Researcher: An arginine stands on a loop of the target, beside a helix with exposed hydrophobic side chains. The protein is a rhodanese domain-containing protein from Catenovulum agarivorans, and the binder is a 67-residue minibinder with two helices.

Target: MTELITVQAYLAQVTKQVSEITPEQLIGRLKNHKDNDGKLVIIDVRETAEYSAGAIPCAKHIPRGILEMYIHDHLSALGKLSAEQEIILYCRSGGRSALAALSLQNMGFNNVFSLAGGFVGYSACELDS

Starting binder: GERERRRRRLRAEMRRLYRQLKAADRRYNRIVGRHGISSPEARRYYEQVVKPIERRFMAVIRELKAQ

Folding the sequences together gives this model.
């Protein structure tokens, strides 16, 4: 008998296969702007209305549903198309971006991170210190 | 002063709303898993629970940034 898995079970499996970055780590990297000069790529994979309402500094918007179709052109336009390019993906709370990270890893990107807690976690962390 | 007390209240509210939002998200995901994202159950829970909490959370965030 074939048994379907829940989204919770699936995300647990995916999370084991992807790398995460914490809000604290990302905030630290954004404050250290010299190390960010031309190298840090942050992609907001939320929908347009979410992005328009507020985003993490320096993030570019590529909705989850078109990410794989656009990622090569996006990185190439920045002069950053390589397997080793660090890419930080985030969504609202971490689920969509973990799925996106796995998808980019399957395309051969080997330095992809999903932001744990997503935009809401980042926002809370940014203001809680 | 008054500004510092207000900021402390807002940060406490932010933390409370963040915890509520995480819990609401977990329940929403279970409802979506059981009934589907387009189900009346999922749409009702999102509109009545998740969205209002997130709106309040983001309002507090904006207010803290204006400080």
């Amino acid at each position: 008998m074939t048994e379907l898995i829940t989204v919770q079970a699936y995300l647990a499996q995916v999370t084991k296969q992807v790398s995460e970055i914490t809000p604290e780590q990302l905030i630290g990297r954004l404050k250290n702007h010299k190390d960010n000069d031309g190298k840090l790529v942050i992609i907001d994979v939320r929908e347009t209305a979410e992005y328009s309402a507020g985003a993490i500094p320096c993030a570019k918007h590529i909705p989850r549903g078109i990410l794989e179709m656009y990622i090569h052109d996006h990185l190439s336009a920045l002069g950053k198309l390589s397997a080793e390019q660090e890419i930080i993906l985030y969504c609202r709370s971490g689920g969509r971006s973990a799925l996106a990270a796995l998808s980019l890893q399957n395309m051969g990107f080997n330095n992809v991170f999903s932001l744990a807690g997503g935009f809401v976690g980042y926002s809370a962390c940014e203001l809680d210190s | 002063g008054e500004r510092e007390r207000r900021r402390r209240r807002l940060r406490a509210e932010m933390r409370r709303l963040y915890r509520q939002l995480k819990a609401a998200d977990r329940r929403y995901n279970r409802i979506v898993g059981r009934h589907g994202i387009s189900s009346p159950e999922a749409r009702r829970y999102y509109e009545q629970v998740v969205k209002p909490i997130e709106r309040r959370f983001m309002a507090v965030i904006r207010e803290l940034k204006a400080q």

Modeller: Every structure and outcome here comes from computation, with no assay behind it. Each step mutates the binder and is compared with the parent sequence, the best design so far.

Researcher: Take Arg11 to Lys with Tyr18 to His, both in the first helix. What do they touch beforehand?

Modeller: Arg11 hydrogen-bonds to the target's backbone at Leu127, Asp128 and Ser129, and Tyr18 rests on its Val120, Gly121 and Ala124. Predicted affinity rises, so both mutations enter the parent sequence. Lys11 keeps only the Leu127 bond and His18 only the Ala124 contact. These sparser contacts don't explain the gain.

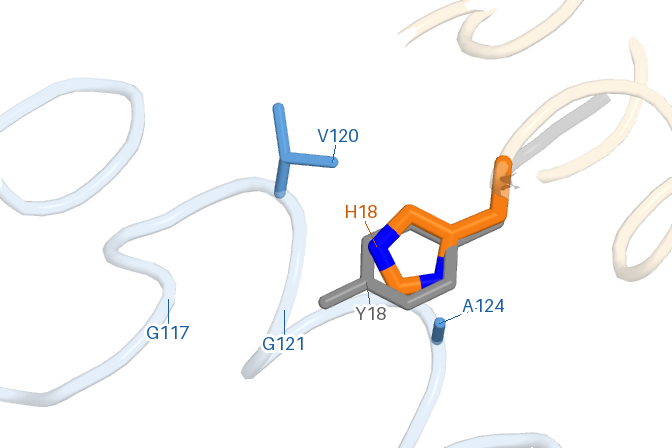
Tyr18 to His near the target's Val120, Gly121 and Ala124, with the old side chain gray, the new one orange and target residues blue. These views use one predicted model apiece and draw its polar contacts as dashes; the description keeps to bonds found in a majority of the models.

Researcher: What about Glu54 to Pro, in the second helix?

Modeller: Glu54 lies against that loop arginine, the target's Arg92, and forms a salt bridge with it. Computed binding goes down sharply, and the complex has no reliable structure. Proline removes the charge and tends to disrupt helices, and either could be responsible.

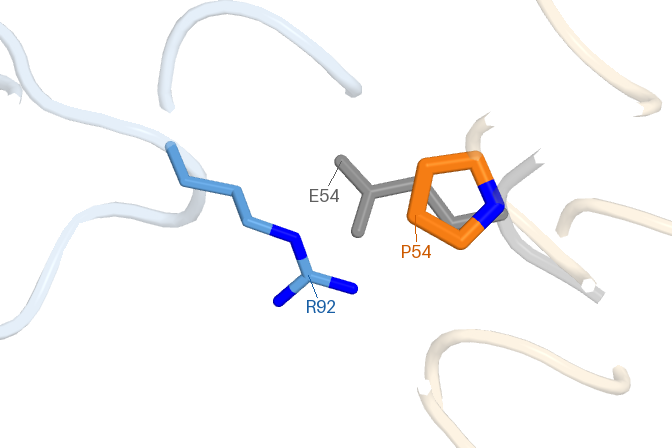
Glu54 to Pro, laid onto the earlier design's pose, beside the target's Arg92.

Researcher: And Ile61 to Val, further along that helix?

Modeller: Ile61 sits against the target's Ser123 and Leu127. Predicted affinity is essentially unchanged, and the parent sequence keeps Ile. Valine reaches both partners, so the missing methyl group probably contributes little.

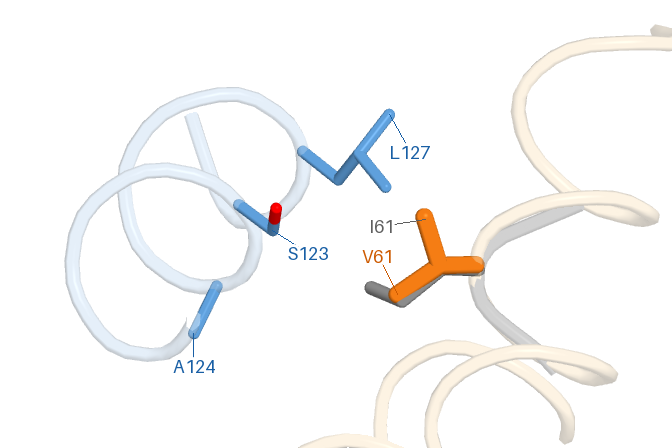
Ile61 to Val near the target's Ser123, Ala124 and Leu127.

Researcher: What does Asp25 to Asn do?

Modeller: Asp25, on the first helix, also forms a salt bridge with the target's Arg92. The step brings a predicted loss, and the binder's placement becomes uncertain. Asparagine is similar in size but neutral, which suggests that the charge matters.

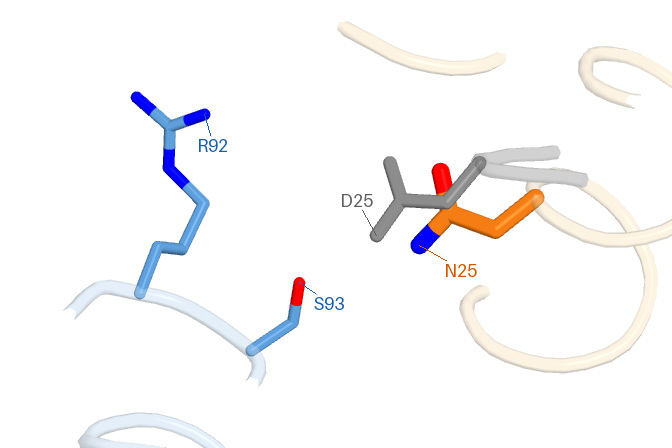
Asp25 to Asn beside the target's Arg92 and Ser93.

Researcher: Suppose we combine Lys11 to Tyr, Asp25 to Thr and Arg26 to Tyr.

Modeller: Lys11 bonds to the backbone of the target's Leu127, Asp25 pairs with Arg92, and Arg26 only grazes Gln8. Predicted affinity falls steeply, leaving no dependable pose. Losing the acid at 25 is a plausible cause, though either tyrosine could add to it.

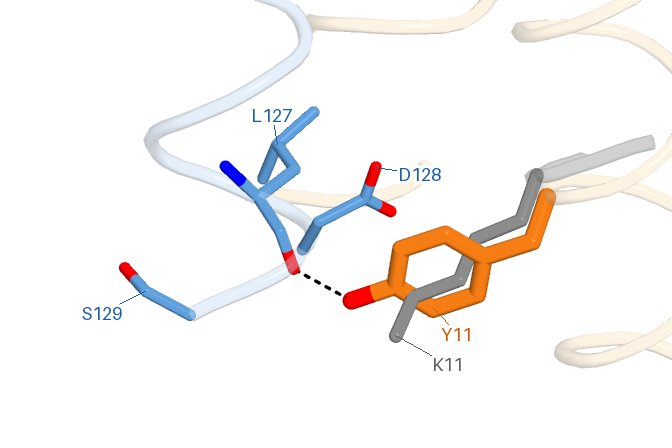
Lys11 to Tyr near the target's Leu127, Asp128 and Ser129.

Researcher: How does Ile61 to Trp fare?

Modeller: Ile61 has just the target's Ser123 and Leu127 as partners. Computed binding goes up, and Trp61 is carried forward. It keeps both, reaches Gly54 and Phe119 of the target, and hydrogen-bonds to Ser123. Nearby contacts shift too, with the binder's Met14 moving onto Ser123. The large ring probably covers surface that neither isoleucine nor valine can reach.

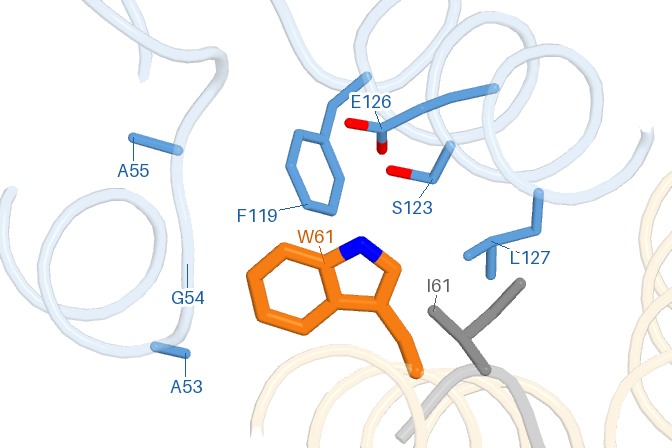
Ile61 to Trp among the target's Gly54, Phe119, Ser123 and Leu127.

Researcher: Consider Met14 to Gln, Arg15 to Leu and Leu21 to Phe.

Modeller: Met14 touches the target's Ser123, Arg15 makes a salt bridge with Asp128, and Leu21 leans on Val120. There is a large predicted loss, with no trustworthy pose to inspect. The lost charge pair or crowding at Val120 might explain it, but the three mutations can't be separated.

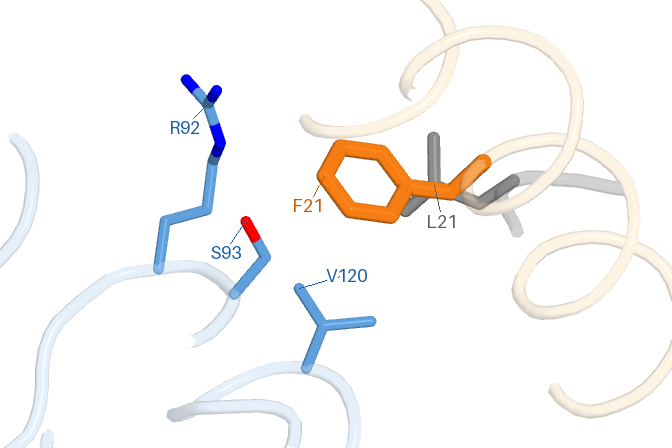
Leu21 to Phe near the target's Arg92, Ser93 and Val120.

Researcher: And Arg15 to Thr with Phe57 to Ile?

Modeller: Arg15 pairs with the target's Asp128, while Phe57 lies over its Val120 and Ser123. Predicted affinity decreases greatly, and the binding arrangement is unresolved. Both steps that replace Arg15 remove the same salt bridge, so it may matter, but trading a broad ring for a branched side chain could also be costly.

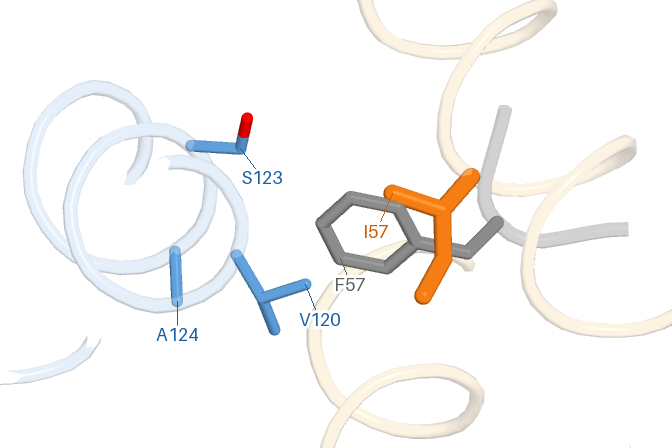
Phe57 to Ile against the target's Val120, Ser123 and Ala124.

Researcher: What happens with Gly33 to Asp, late in the first helix?

Modeller: Gly33 hardly reaches the target's Gln8. Predicted affinity increases, and Asp33 joins the parent sequence. It nestles against Thr6 and Gln8, hydrogen-bonding to Thr6 and the Gln8 backbone, while the binder's Asn29 swaps its own Gln8 hydrogen bond for packing. A carboxylate probably suits this spot because the start of a target helix offers free backbone NH groups.

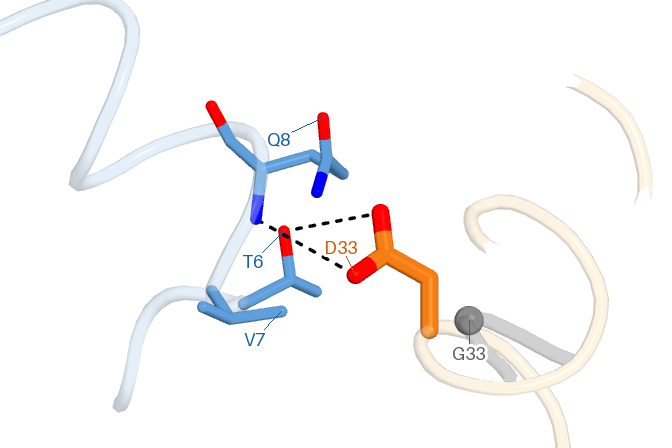
Gly33 to Asp beside the target's Thr6, Val7 and Gln8.

Researcher: What about Asp25 to Gly?

Modeller: Asp25 still holds its salt bridge to the target's Arg92. Computed binding goes down a long way. Gly25 makes no lasting contact, and the binder's Glu54 now sits near the target's like-charged Glu50. The missing acid is the likely cause, perhaps compounded by glycine loosening the helix.

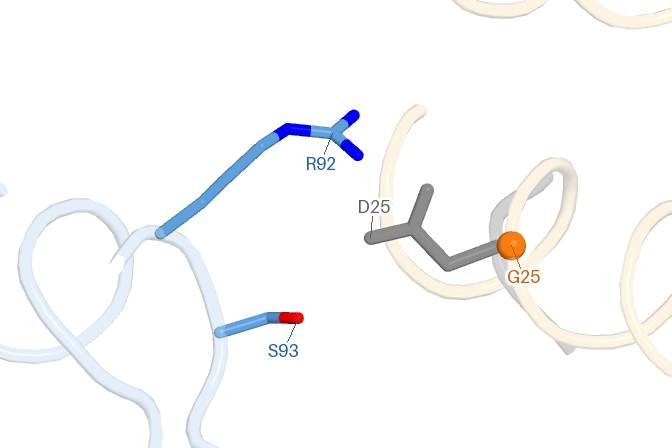
Asp25 to Gly near the target's Arg92 and Ser93.

Researcher: Take Asp25 to Asn together with Glu54 to Asp.

Modeller: These are the two acids paired with the target's Arg92. The predicted loss is large. Asp54 keeps a salt bridge, but Asn25 merely brushes Ser93, and the binder's Asp33 loses its bond to the Gln8 backbone. One short acid seems insufficient for this arginine.

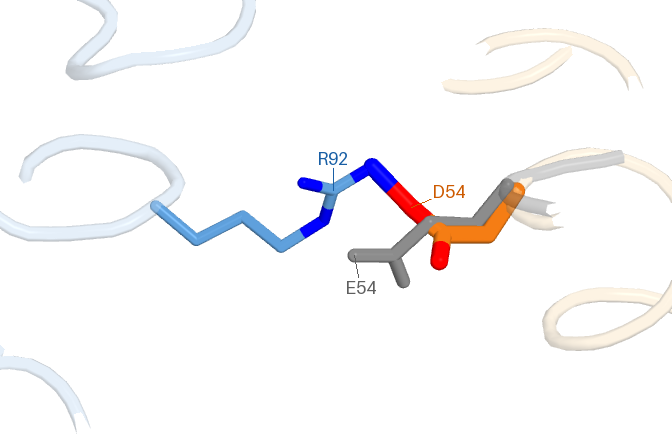
Glu54 to Asp beside the target's Arg92.

Researcher: How about Asn29 to Ser, Met58 to Phe and Arg62 to Ile?

Modeller: Asn29 rests on the target's Gln8, Met58 on Ala53 and Phe119, and Arg62 hydrogen-bonds to the Ala53 backbone. Predicted affinity falls. Ser29 still touches Gln8 and Phe58 lies on Phe119 and Val120, but Ile62 has no stable partner, and Asp33 loses its Gln8 backbone bond. The lost hydrogen bonds may outweigh the new packing, though no single mutation can be blamed.

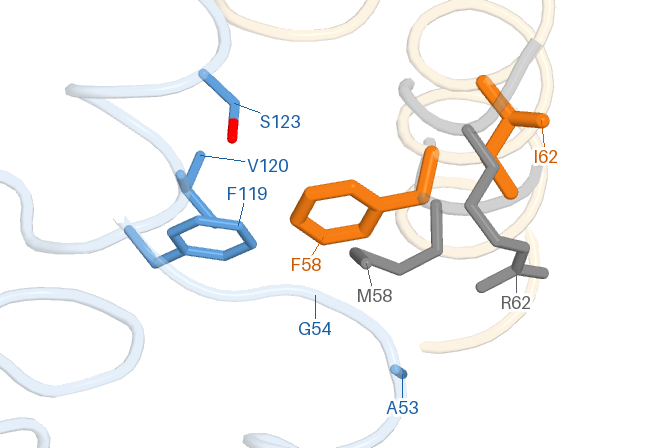
Met58 to Phe and Arg62 to Ile near the target's Ala53, Phe119 and Val120.

Researcher: And Met14 to Lys, Glu47 to Ala and Met58 to Phe?

Modeller: Met14 touches the target's Ser123 and Leu127, Glu47 has no consistent contact, and Met58 meets Ala53 and Phe119. This step gives a predicted gain, and all three enter the parent sequence. Lys14 hydrogen-bonds to the backbone of Ser123, Ala124 and Glu126, Phe58 covers Phe119 and Val120, and Ala47 stays uninvolved. The binder's Trp61 moves its hydrogen bond from Ser123 to Glu126. Lysine plausibly caps the carbonyls at the end of the target helix while phenylalanine fits the greasy patch, but the credit belongs to the set.

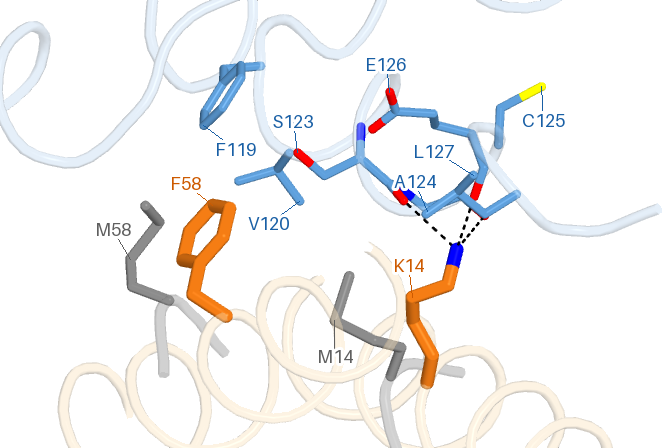
Met14 to Lys and Met58 to Phe along the target's Phe119, Val120, Ser123, Ala124 and Glu126.

Researcher: What does Lys14 to Glu with Lys65 to Arg do?

Modeller: Lys14 has those backbone bonds, and Lys65 pairs with the target's Glu126 and touches Leu127. Predicted affinity decreases sharply, and no convincing pose emerges. Glutamate can't donate hydrogen bonds to carbonyls and would bring negative charge near Glu126 and Asp128. That makes it the likelier cause, although Arg65 isn't tested alone.

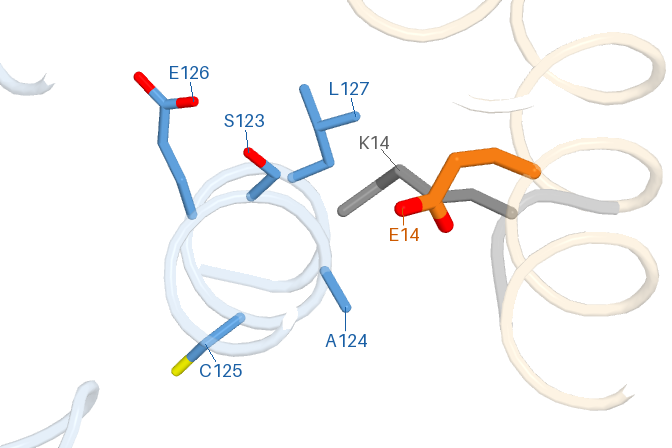
Lys14 to Glu near the target's Ser123, Ala124 and Glu126.

Researcher: And Glu54 to Lys?

Modeller: Glu54 is salt-bridged to the target's Arg92. Computed binding goes down heavily, and the binder can't be placed with confidence. Attraction presumably turns into repulsion. Lysine suits helices, so the loss points to charge.

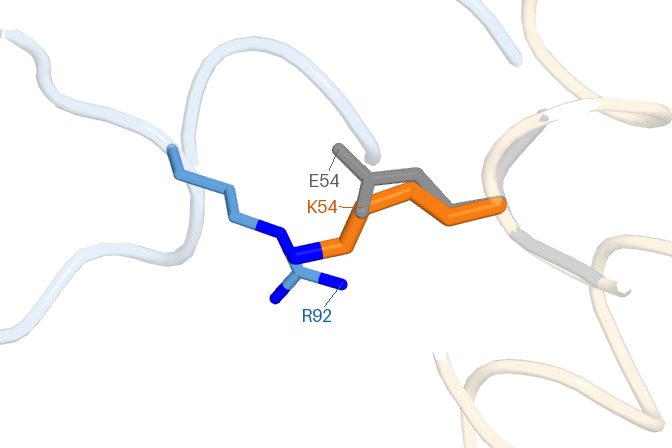
Glu54 to Lys, laid onto the earlier design's pose, beside the target's Arg92.

Researcher: What comes of Phe58 to Val?

Modeller: Phe58 covers the target's Phe119 and Val120. A large predicted loss follows. Val58 only skims Ala53 and Phe119, and the distant Asp33 of the binder loses its hydrogen bonds to Thr6 and Gln8. Valine is probably too short to span a gap that methionine and phenylalanine both cross.

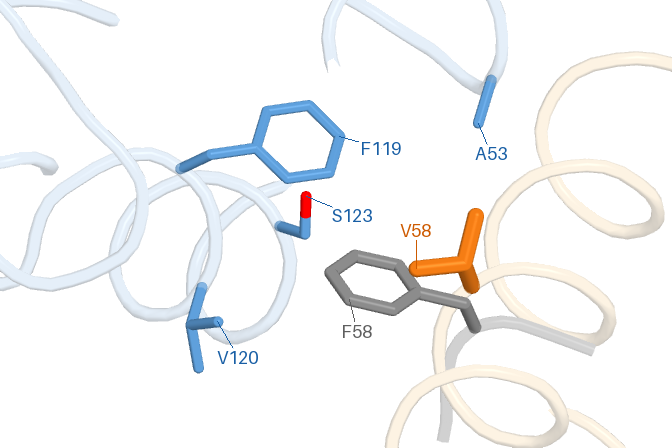
Phe58 to Val near the target's Ala53, Phe119 and Val120.

Researcher: Consider Lys14 to Met, Ser38 to Ala and Glu54 to Asp.

Modeller: Lys14 bonds to the end of the target helix, Ser38 sits in the binder's loop without a regular partner, and Glu54 pairs with Arg92. Predicted affinity falls. Met14 packs against Ser123 and Leu127 without the backbone bonds, Ala38 makes no firm contact, and Asp54 keeps the salt bridge. The binder's Lys11 and Trp61 also lose hydrogen bonds. This fits a useful role for Lys14, though the shorter acid or the altered loop may contribute.

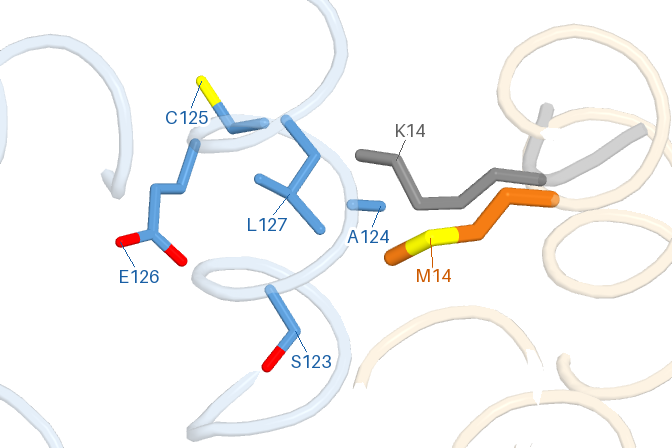
Lys14 to Met near the target's Ser123, Ala124, Glu126 and Leu127.

Researcher: Which design is best overall?

Modeller: The parent sequence carrying Lys11, Lys14, His18, Asp33, Ala47, Phe58 and Trp61. Its interface is confidently modelled, and its predicted affinity is far above that of the starting binder.

Final binder: GERERRRRRLKAEKRRLHRQLKAADRRYNRIVDRHGISSPEARRYYAQVVKPIERRFFAVWRELKAQ

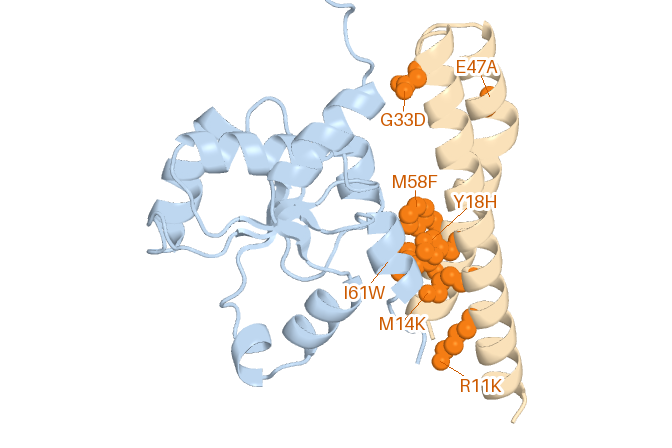
The whole final complex, with the target pale blue, the binder pale orange and the side chains that differ from the start as orange spheres.

Researcher: So what does this target want from a binder?

Modeller: The predictions favor two acids around the target's Arg92, supplied by the binder's Asp25 and Glu54. They favor large aromatic side chains over the helix face bearing Phe119, Val120 and Ser123: Phe58 and Trp61, with Phe57 less firmly established. At the edge, Asp33 provides hydrogen bonds to the target's Thr6 and Gln8.

Around the target's acidic tail and neighboring backbone carbonyls, they lean toward positive side chains at binder positions 11, 14, 15 and 65, although that evidence comes from combined mutations. They argue against removing the charge at 25, putting proline or lysine at 54 and shrinking 58 to valine, and probably against placing an acid at 14.